# Shaping a minibinder against a MarR family regulator

The target is a MarR family transcriptional regulator from Actinomycetota, possibly a single domain: MKDDTPWLDEQENRIWRAFLQVSGRINAQLSESLKTTTGLTMDDYEVLVHLSESESHRLRMTELSHRLLHSQSRLTQRIDRLSKRGYVCREKCPDDGRGTFAVLTPAGMQVIKDAAPHHVKDVRAALIDLIEPKERPLVADVLERLATQARDRDLG

The starting binder has 65 residues: DDDFSLKKASSRFRFIFALRRFLRQLIESFADELPDEIKELLENEDDDDNLDELFSAFISYVLSR

This is the structural model for those sequences.
Amino acid sequence: MKDDTPWLDEQENRIWRAFLQVSGRINAQLSESLKTTTGLTMDDYEVLVHLSESESHRLRMTELSHRLLHSQSRLTQRIDRLSKRGYVCREKCPDDGRGTFAVLTPAGMQVIKDAAPHHVKDVRAALIDLIEPKERPLVADVLERLATQARDRDLG
Amino acid sequence: DDDFSLKKASSRFRFIFALRRFLRQLIESFADELPDEIKELLENEDDDDNLDELFSAFISYVLSR
């Protein structure tokens, strides 16, 4: 019985395998650099970013849990660690003793500002500088086409 | 302006967060076919959020095939 599966050929497999390798390498490099620079995991850092983007740099624990796709228990543990480092206040700050908010502190704001230049350098080293300037228009065109096609398929 | 500078700095991380979300979704699409050790990493999400270990294990597994 003939197999009608549209198996990938050798070059198609090269593309797929390289994509996975690059994805994994970039994530590992950026996460390790952040850990070295700030002492935080990328998941820890994402909490700070969500708070920084919210009104008054604060979110209710329930809303933050939904944005991060974390259980309440996991988020509570993460907030406790961030609070011990002085980056987040939980439930109340000295001037606001209400509710169960996670609030970004001035020290937490500064960590985000200090890490951004290092992160940009890491992105350059991990991806941009490895693409010759003359190749960049083609790479951008291909990647943008893939992003658009996936979006159009979701419109169904 | 500290608020403007803060928002500018935080936006620099959107790429890596999007990449991590993509990898998580990709792993979830393979969930039933994954080896037990990777399934354990994936299923323990509520109490452990070591996504870096999960990503590394998944990519190594797929590339070994």
């Amino acid at each position: 019985m003939k197999d009608d599966t549209p198996w990938l050929d050798e070059q198609e497999n090269r593309i797929w395998r390289a994509f996975l390798q690059v994805s994994g390498r970039i994530n590992a490099q950026l996460s390790e650099s952040l850990k070295t620079t700030t002492g935080l995991t990328m998941d820890d850092y994402e909490v700070l970013v969500h708070l920084s983007e919210s009104e008054s740099h604060r979110l209710r624990m329930t809303e933050l849990s939904h944005r991060l796709l974390h259980s309440q228990s996991r988020l509570t543990q993460r907030i406790d660690r961030l609070s011990k480092r002085g980056y987040v206040c939980r439930e109340k700050c000295p001037d606001d003793g209400r509710g169960t908010f996670a609030v970004l502190t001035p020290a937490g704001m500064q960590v985000i500002k200090d890490a951004a230049p290092h992160h940009v350098k890491d992105v350059r080293a991990a991806l941009i500088d490895l693409i010759e300037p003359k190749e960049r228009p083609l790479v951008a065109d291909v990647l943008e086409r893939l992003a658009t096609q996936a979006r159009d398929r979701d419109l169904g | 302006d500290d608020d403007f500078s803060l928002k500018k700095a935080s936006s620099r991380f959107r790429f890596i967060f999007a990449l991590r979300r993509f990898l998580r979704q990709l792993i979830e699409s393979f969930a039933d076919e994954l080896p037990d050790e990777i399934k354990e990493l994936l299923e323990n999400e509520d109490d452990d959020d070591n996504l870096d270990e999960l990503f590394s294990a998944f990519i190594s597994y797929v590339l070994s095939r």

The site is mostly helical. Binder helix 1 lies across nonpolar target residues, from Ile112 past Tyr45 and Met42 to Trp16. Helix 3 reaches target Leu20, and both helices meet a polar patch formed by target Asn27, Ser31 and Asp43.

All structures and outcomes here are a model's predictions, plausible but untested by experiment. Each variant is compared with the parent sequence, the best design so far.

## Helix 1 and the center of the site

Q: What follows from leucine in place of Phe17 and tyrosine in place of Arg20, both in binder helix 1?

A: Predicted affinity decreases sharply. In the parent, Phe17 rests against target Met42, Tyr45, Glu46 and Val49, while Arg20 hydrogen-bonds to target Asn27 and Ser31 and pairs with Asp43. Tyrosine lacks the charge for that pairing, but the variant cannot be placed reliably, and either change could be responsible.

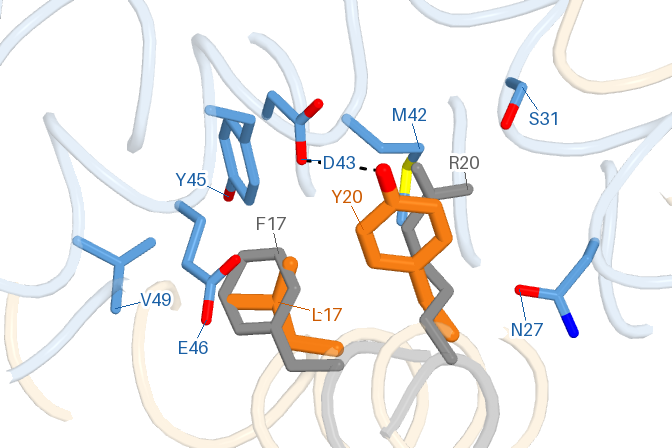
Tyrosine in place of Arg20 and leucine in place of Phe17 (old side chains gray, new orange), with target Asn27, Asp43 and Tyr45 in blue. Only one of the repeated predictions is pictured each time, with dashes for its possible hydrogen bonds; the text counts only contacts that most of the models share.

Q: What about histidine in place of Phe13 in helix 1, with glycine in place of Asp49 in helix 3?

A: Predicted affinity holds level. Phe13 contacts target Tyr45, Ala115 and His119; histidine trades Ala115 for Val49 and hydrogen-bonds to Tyr45. Glycine gives up both an attraction to target Arg78 and a repulsion from Asp43, which may cancel.

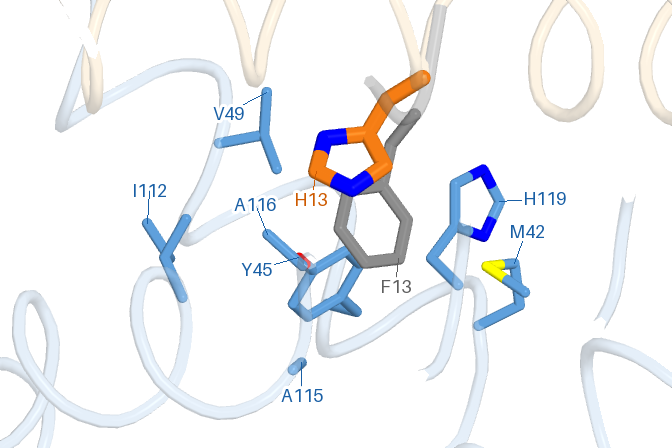
Histidine in place of Phe13, with target Tyr45, Val49 and His119.

Q: And asparagine in place of Phe13, alone?

A: The change is computed to be neutral. Asparagine touches target Tyr45 and Val49 but leaves Ala115 and His119, so this parent apparently needs no aromatic ring here.

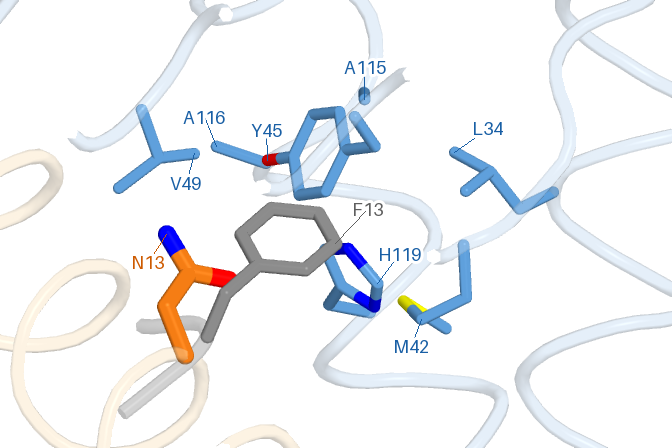
Asparagine in place of Phe13, near target Tyr45 and Val49.

## The polar patch and its surroundings

Q: How does arginine in place of Leu51, in helix 3, fare?

A: It roughly ties by the score. Leucine lies against target Asp43, and arginine adds a salt bridge there. Repulsion from target Arg74 may offset the gain.

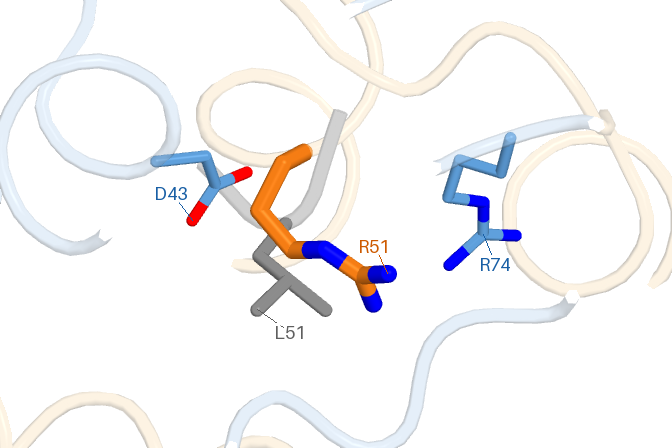
Arginine in place of Leu51, with target Asp43 and Arg74.

Q: One position along, what does tyrosine in place of Asp52 do?

A: It is computed to be unfavorable. Hydrogen bonds to target Asn27 and Ser31 give way to contact with Ala28, and binder Phe55 and Leu63 also lose interactions. The bulky ring may disturb how helix 3 sits.

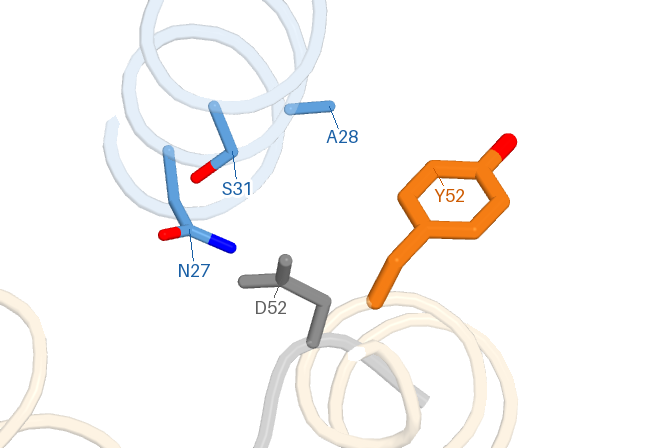
Tyrosine in place of Asp52, with target Asn27, Ala28 and Ser31.

Q: What comes of alanine in place of Arg20, with asparagine in place of Asp47 in a binder loop?

A: The variant is far inferior by the score and has no dependable modelled position. Asp47 only grazes the target, so the likelier cause is alanine's inability to replace arginine's polar bonds.

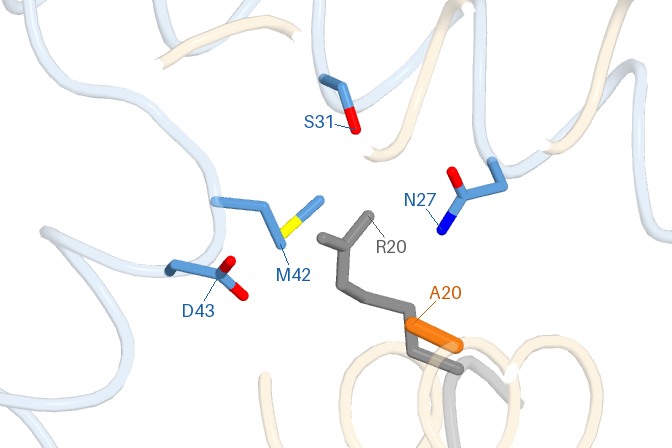
Alanine in place of Arg20, near target Asn27, Ser31 and Asp43.

Q: What if helix 1 has tryptophan in place of Ala9 and valine in place of Arg20?

A: Predicted affinity decreases greatly, and the binder's placement is uncertain. Tryptophan might crowd target Ile112, which alanine touches, while valine cannot form arginine's salt bridge. The effects cannot be separated.

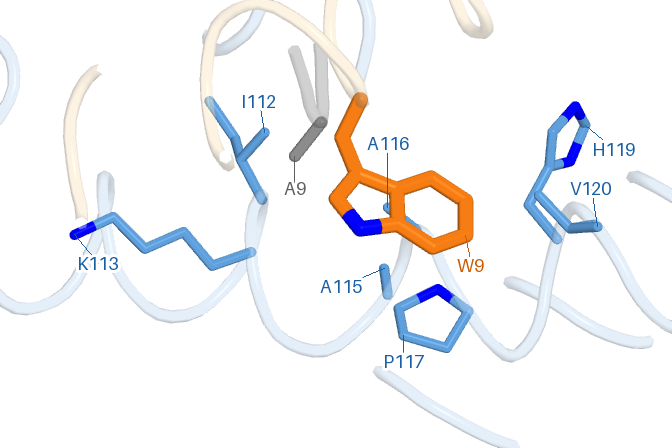
Tryptophan in place of Ala9, overlaid on the parent's pose near target Ile112 and Ala116.

Q: How about aspartate in place of Ala9, threonine in place of Arg12 and, in the loop, histidine in place of Asp46?

A: Predicted affinity hardly moves. Position 9 leaves target Ile112, and threonine touches target His119 without Arg12's backbone hydrogen bond or its contact with target Val120. Asp46 has little contact to lose. These interactions appear dispensable here.

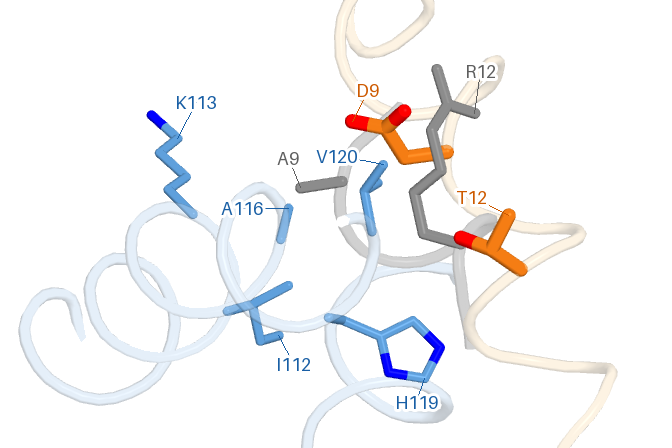
Threonine in place of Arg12 and aspartate in place of Ala9, with target Ile112, His119 and Val120.

Q: What happens with tyrosine in place of Arg20, arginine in place of Ile59 in helix 3, and alanine in place of the terminal Arg65?

A: The set is computed to be strongly unfavorable, with no trustworthy bound structure. Ile59 and Arg65 only skim the target in the parent, so suspicion again falls on losing Arg20.

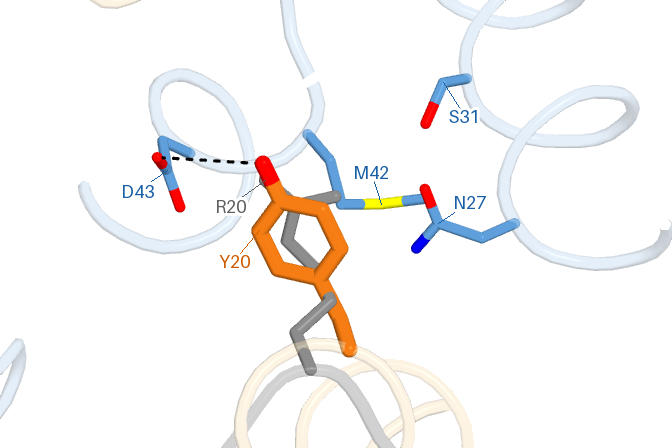
Tyrosine in place of Arg20, with target Asn27, Ser31, Met42 and Asp43.

Q: What is the effect of isoleucine in place of Leu51?

A: Very little, by the score. Its contact with target Asp43 fades, while binder Arg24 forms a salt bridge to that residue, perhaps compensating.

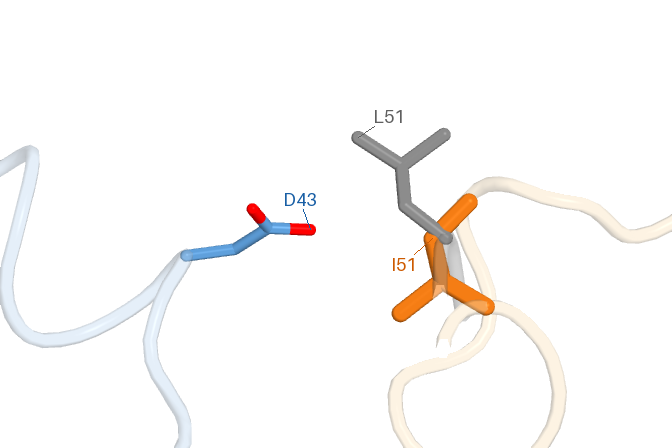
Isoleucine in place of Leu51, beside target Asp43.

Q: What results from isoleucine in place of Leu19 and tryptophan in place of Arg24 in helix 1, plus arginine in place of Leu51?

A: Predicted affinity increases, and this becomes the parent sequence. Ile19 preserves contact with target Ser23 and Ile26. Trp24 settles against target Leu69, which Arg24 scarcely reaches. Arg51 pairs with target Asp43 and hydrogen-bonds to the backbone of Leu68 and Leu69. Since Arg51 alone is neutral, tryptophan's broad nonpolar face may contribute, though no variant isolates it.

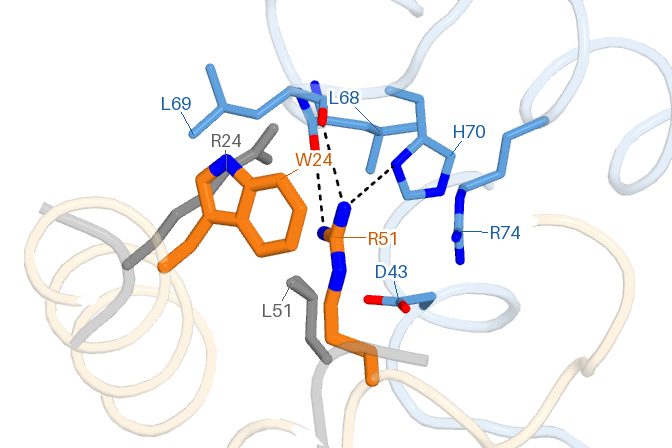
Arginine in place of Leu51 and tryptophan in place of Arg24, with target Asp43, Leu68 and Leu69.

Q: How do lysine in place of Arg14, lysine in place of Arg20 and, in helix 3, glutamine in place of Asn50 fare?

A: Together they are far inferior by the score. Lys14 keeps the salt bridge to target Glu53, and position 50 has little contact either way. Lys20 pairs with target Asp43 and Glu46 but loses the hydrogen bonds to Asn27 and Ser31. Charge alone seems insufficient: arginine's branched tip can bond to more widely spread partners.

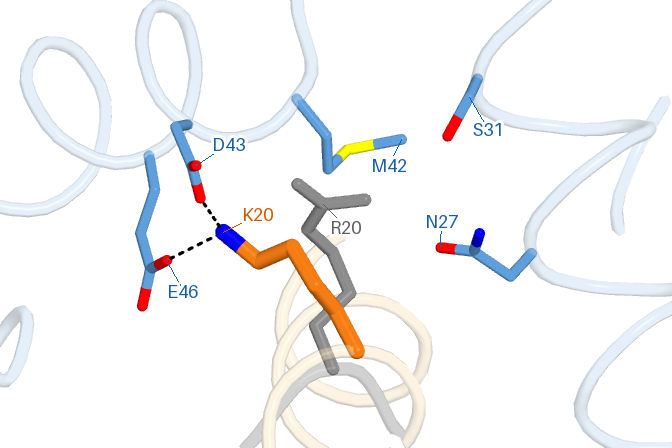
Lysine in place of Arg20, with target Asn27, Ser31, Asp43 and Glu46.

## The nonpolar face around target Trp16 and Leu20

Q: What about leucine in place of Phe22 and isoleucine in place of Leu26, late in helix 1?

A: The pair is computed to be about neutral. Position 22 keeps target Phe19 but loses Trp16, which position 26 still touches. Other nonpolar shapes apparently serve here.

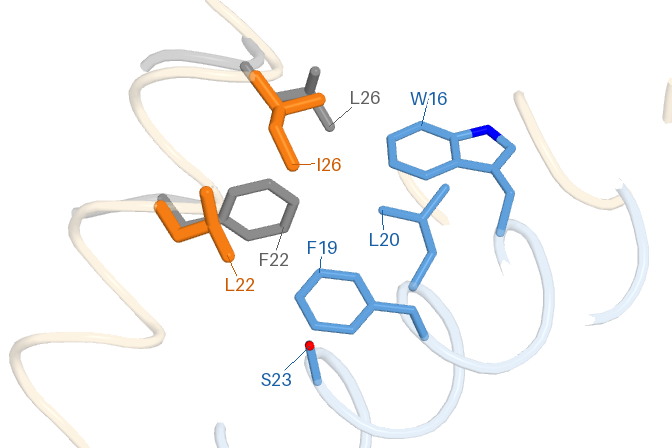
Leucine in place of Phe22 and isoleucine in place of Leu26, with target Trp16 and Phe19.

Q: In helix 3, what does valine in place of Ile59 do?

A: It is superior by the score and is carried forward. Both side chains touch target Leu20, so the local contact does not explain the gain. Binder Ala9, Phe13 and Leu23 add contacts, suggesting that the smaller residue lets the binder settle differently.

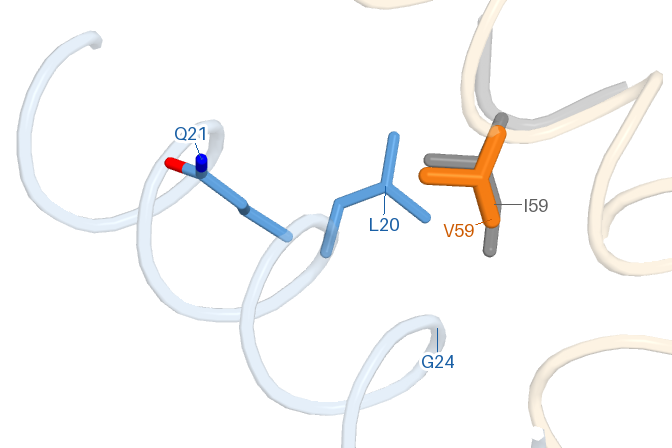
Valine in place of Ile59, near target Leu20, Gln21 and Gly24.

## Helix 3, the adjoining loop and the center

Q: And threonine in place of Ser56, in helix 3?

A: Predicted affinity is essentially unchanged. Either residue merely brushes target Ala28, probably leaving the added methyl group little to do.

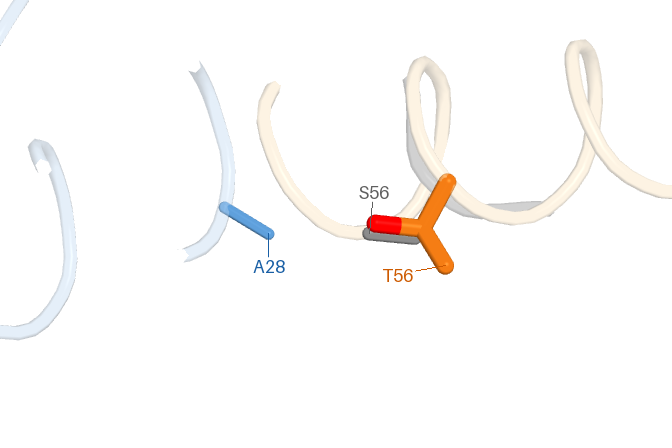
Threonine in place of Ser56, beside target Ala28.

Q: What follows from serine in place of Glu45, in the loop, and glutamine in place of Asp52?

A: The pair is computed to be favorable and enters the parent sequence. Ser45 loses glutamate's hydrogen bond to target Ser71, and Gln52 loses aspartate's bonds to target Asn27 and Ser31. However, binder Asp46 takes over at Ser71, while Phe13 and Leu23 reach target Leu34 and Asn27, respectively. This rearrangement may outweigh the losses, but neither change can be credited alone.

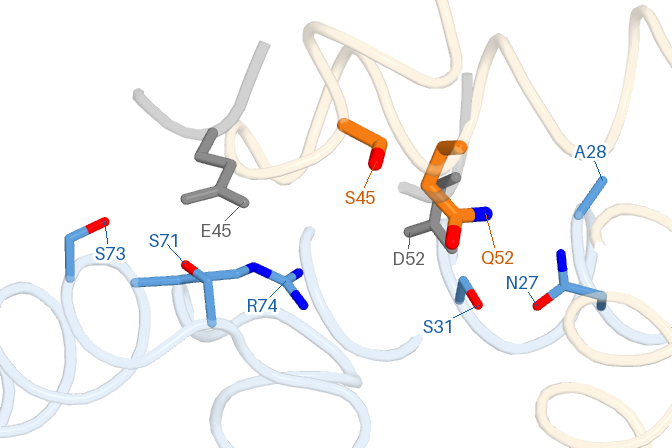
Glutamine in place of Asp52 and serine in place of Glu45, with target Asn27, Ser31 and Ser71.

Q: What happens with leucine in place of Phe13 and glutamine in place of Arg51?

A: Predicted affinity decreases. Leucine retains target Tyr45 and His119 but loses Leu34, Val49, Ala115 and Ala116. Glutamine hydrogen-bonds to target Asp43 instead of the Leu69 backbone. Both positions tolerate earlier changes, so their contacts may matter more in this parent; which bears the cost is unresolved.

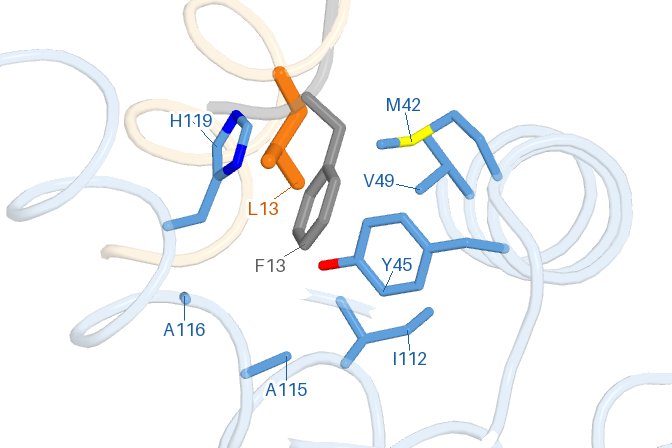
Leucine in place of Phe13, with target Tyr45, Val49 and His119.

## The whole interface

The best design, far superior to the start by the score, carries Ile19, Trp24, Ser45, Arg51, Gln52 and Val59: DDDFSLKKASSRFRFIFAIRRFLWQLIESFADELPDEIKELLENSDDDDNRQELFSAFVSYVLSR

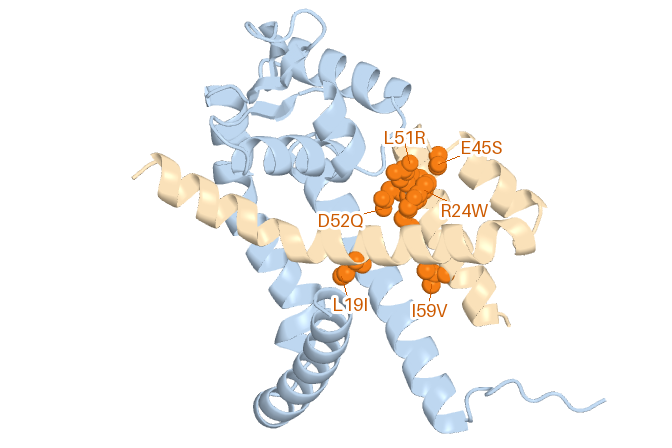
The final complex, with the target pale blue, the binder pale orange and changed side chains as orange spheres.

The predictions favor keeping binder Arg20 against target Asn27, Ser31 and Asp43. Every variant replacing it fares far worse, even with lysine, although each also has other changes. Around it, the favored design offers nonpolar side chains: Phe13, Ile16 and Phe17 at the center, Ile19, Phe22 and Leu26 toward target Trp16, and Trp24 against target Leu69.

On helix 3, the predictions favor the small, nonpolar valine at 59 and, alongside their companion changes, arginine at 51 and glutamine at 52. They argue against bulky tyrosine at 52 and against shortening Phe13 and Arg51 together. An added salt bridge, especially near a like charge, need not raise predicted affinity.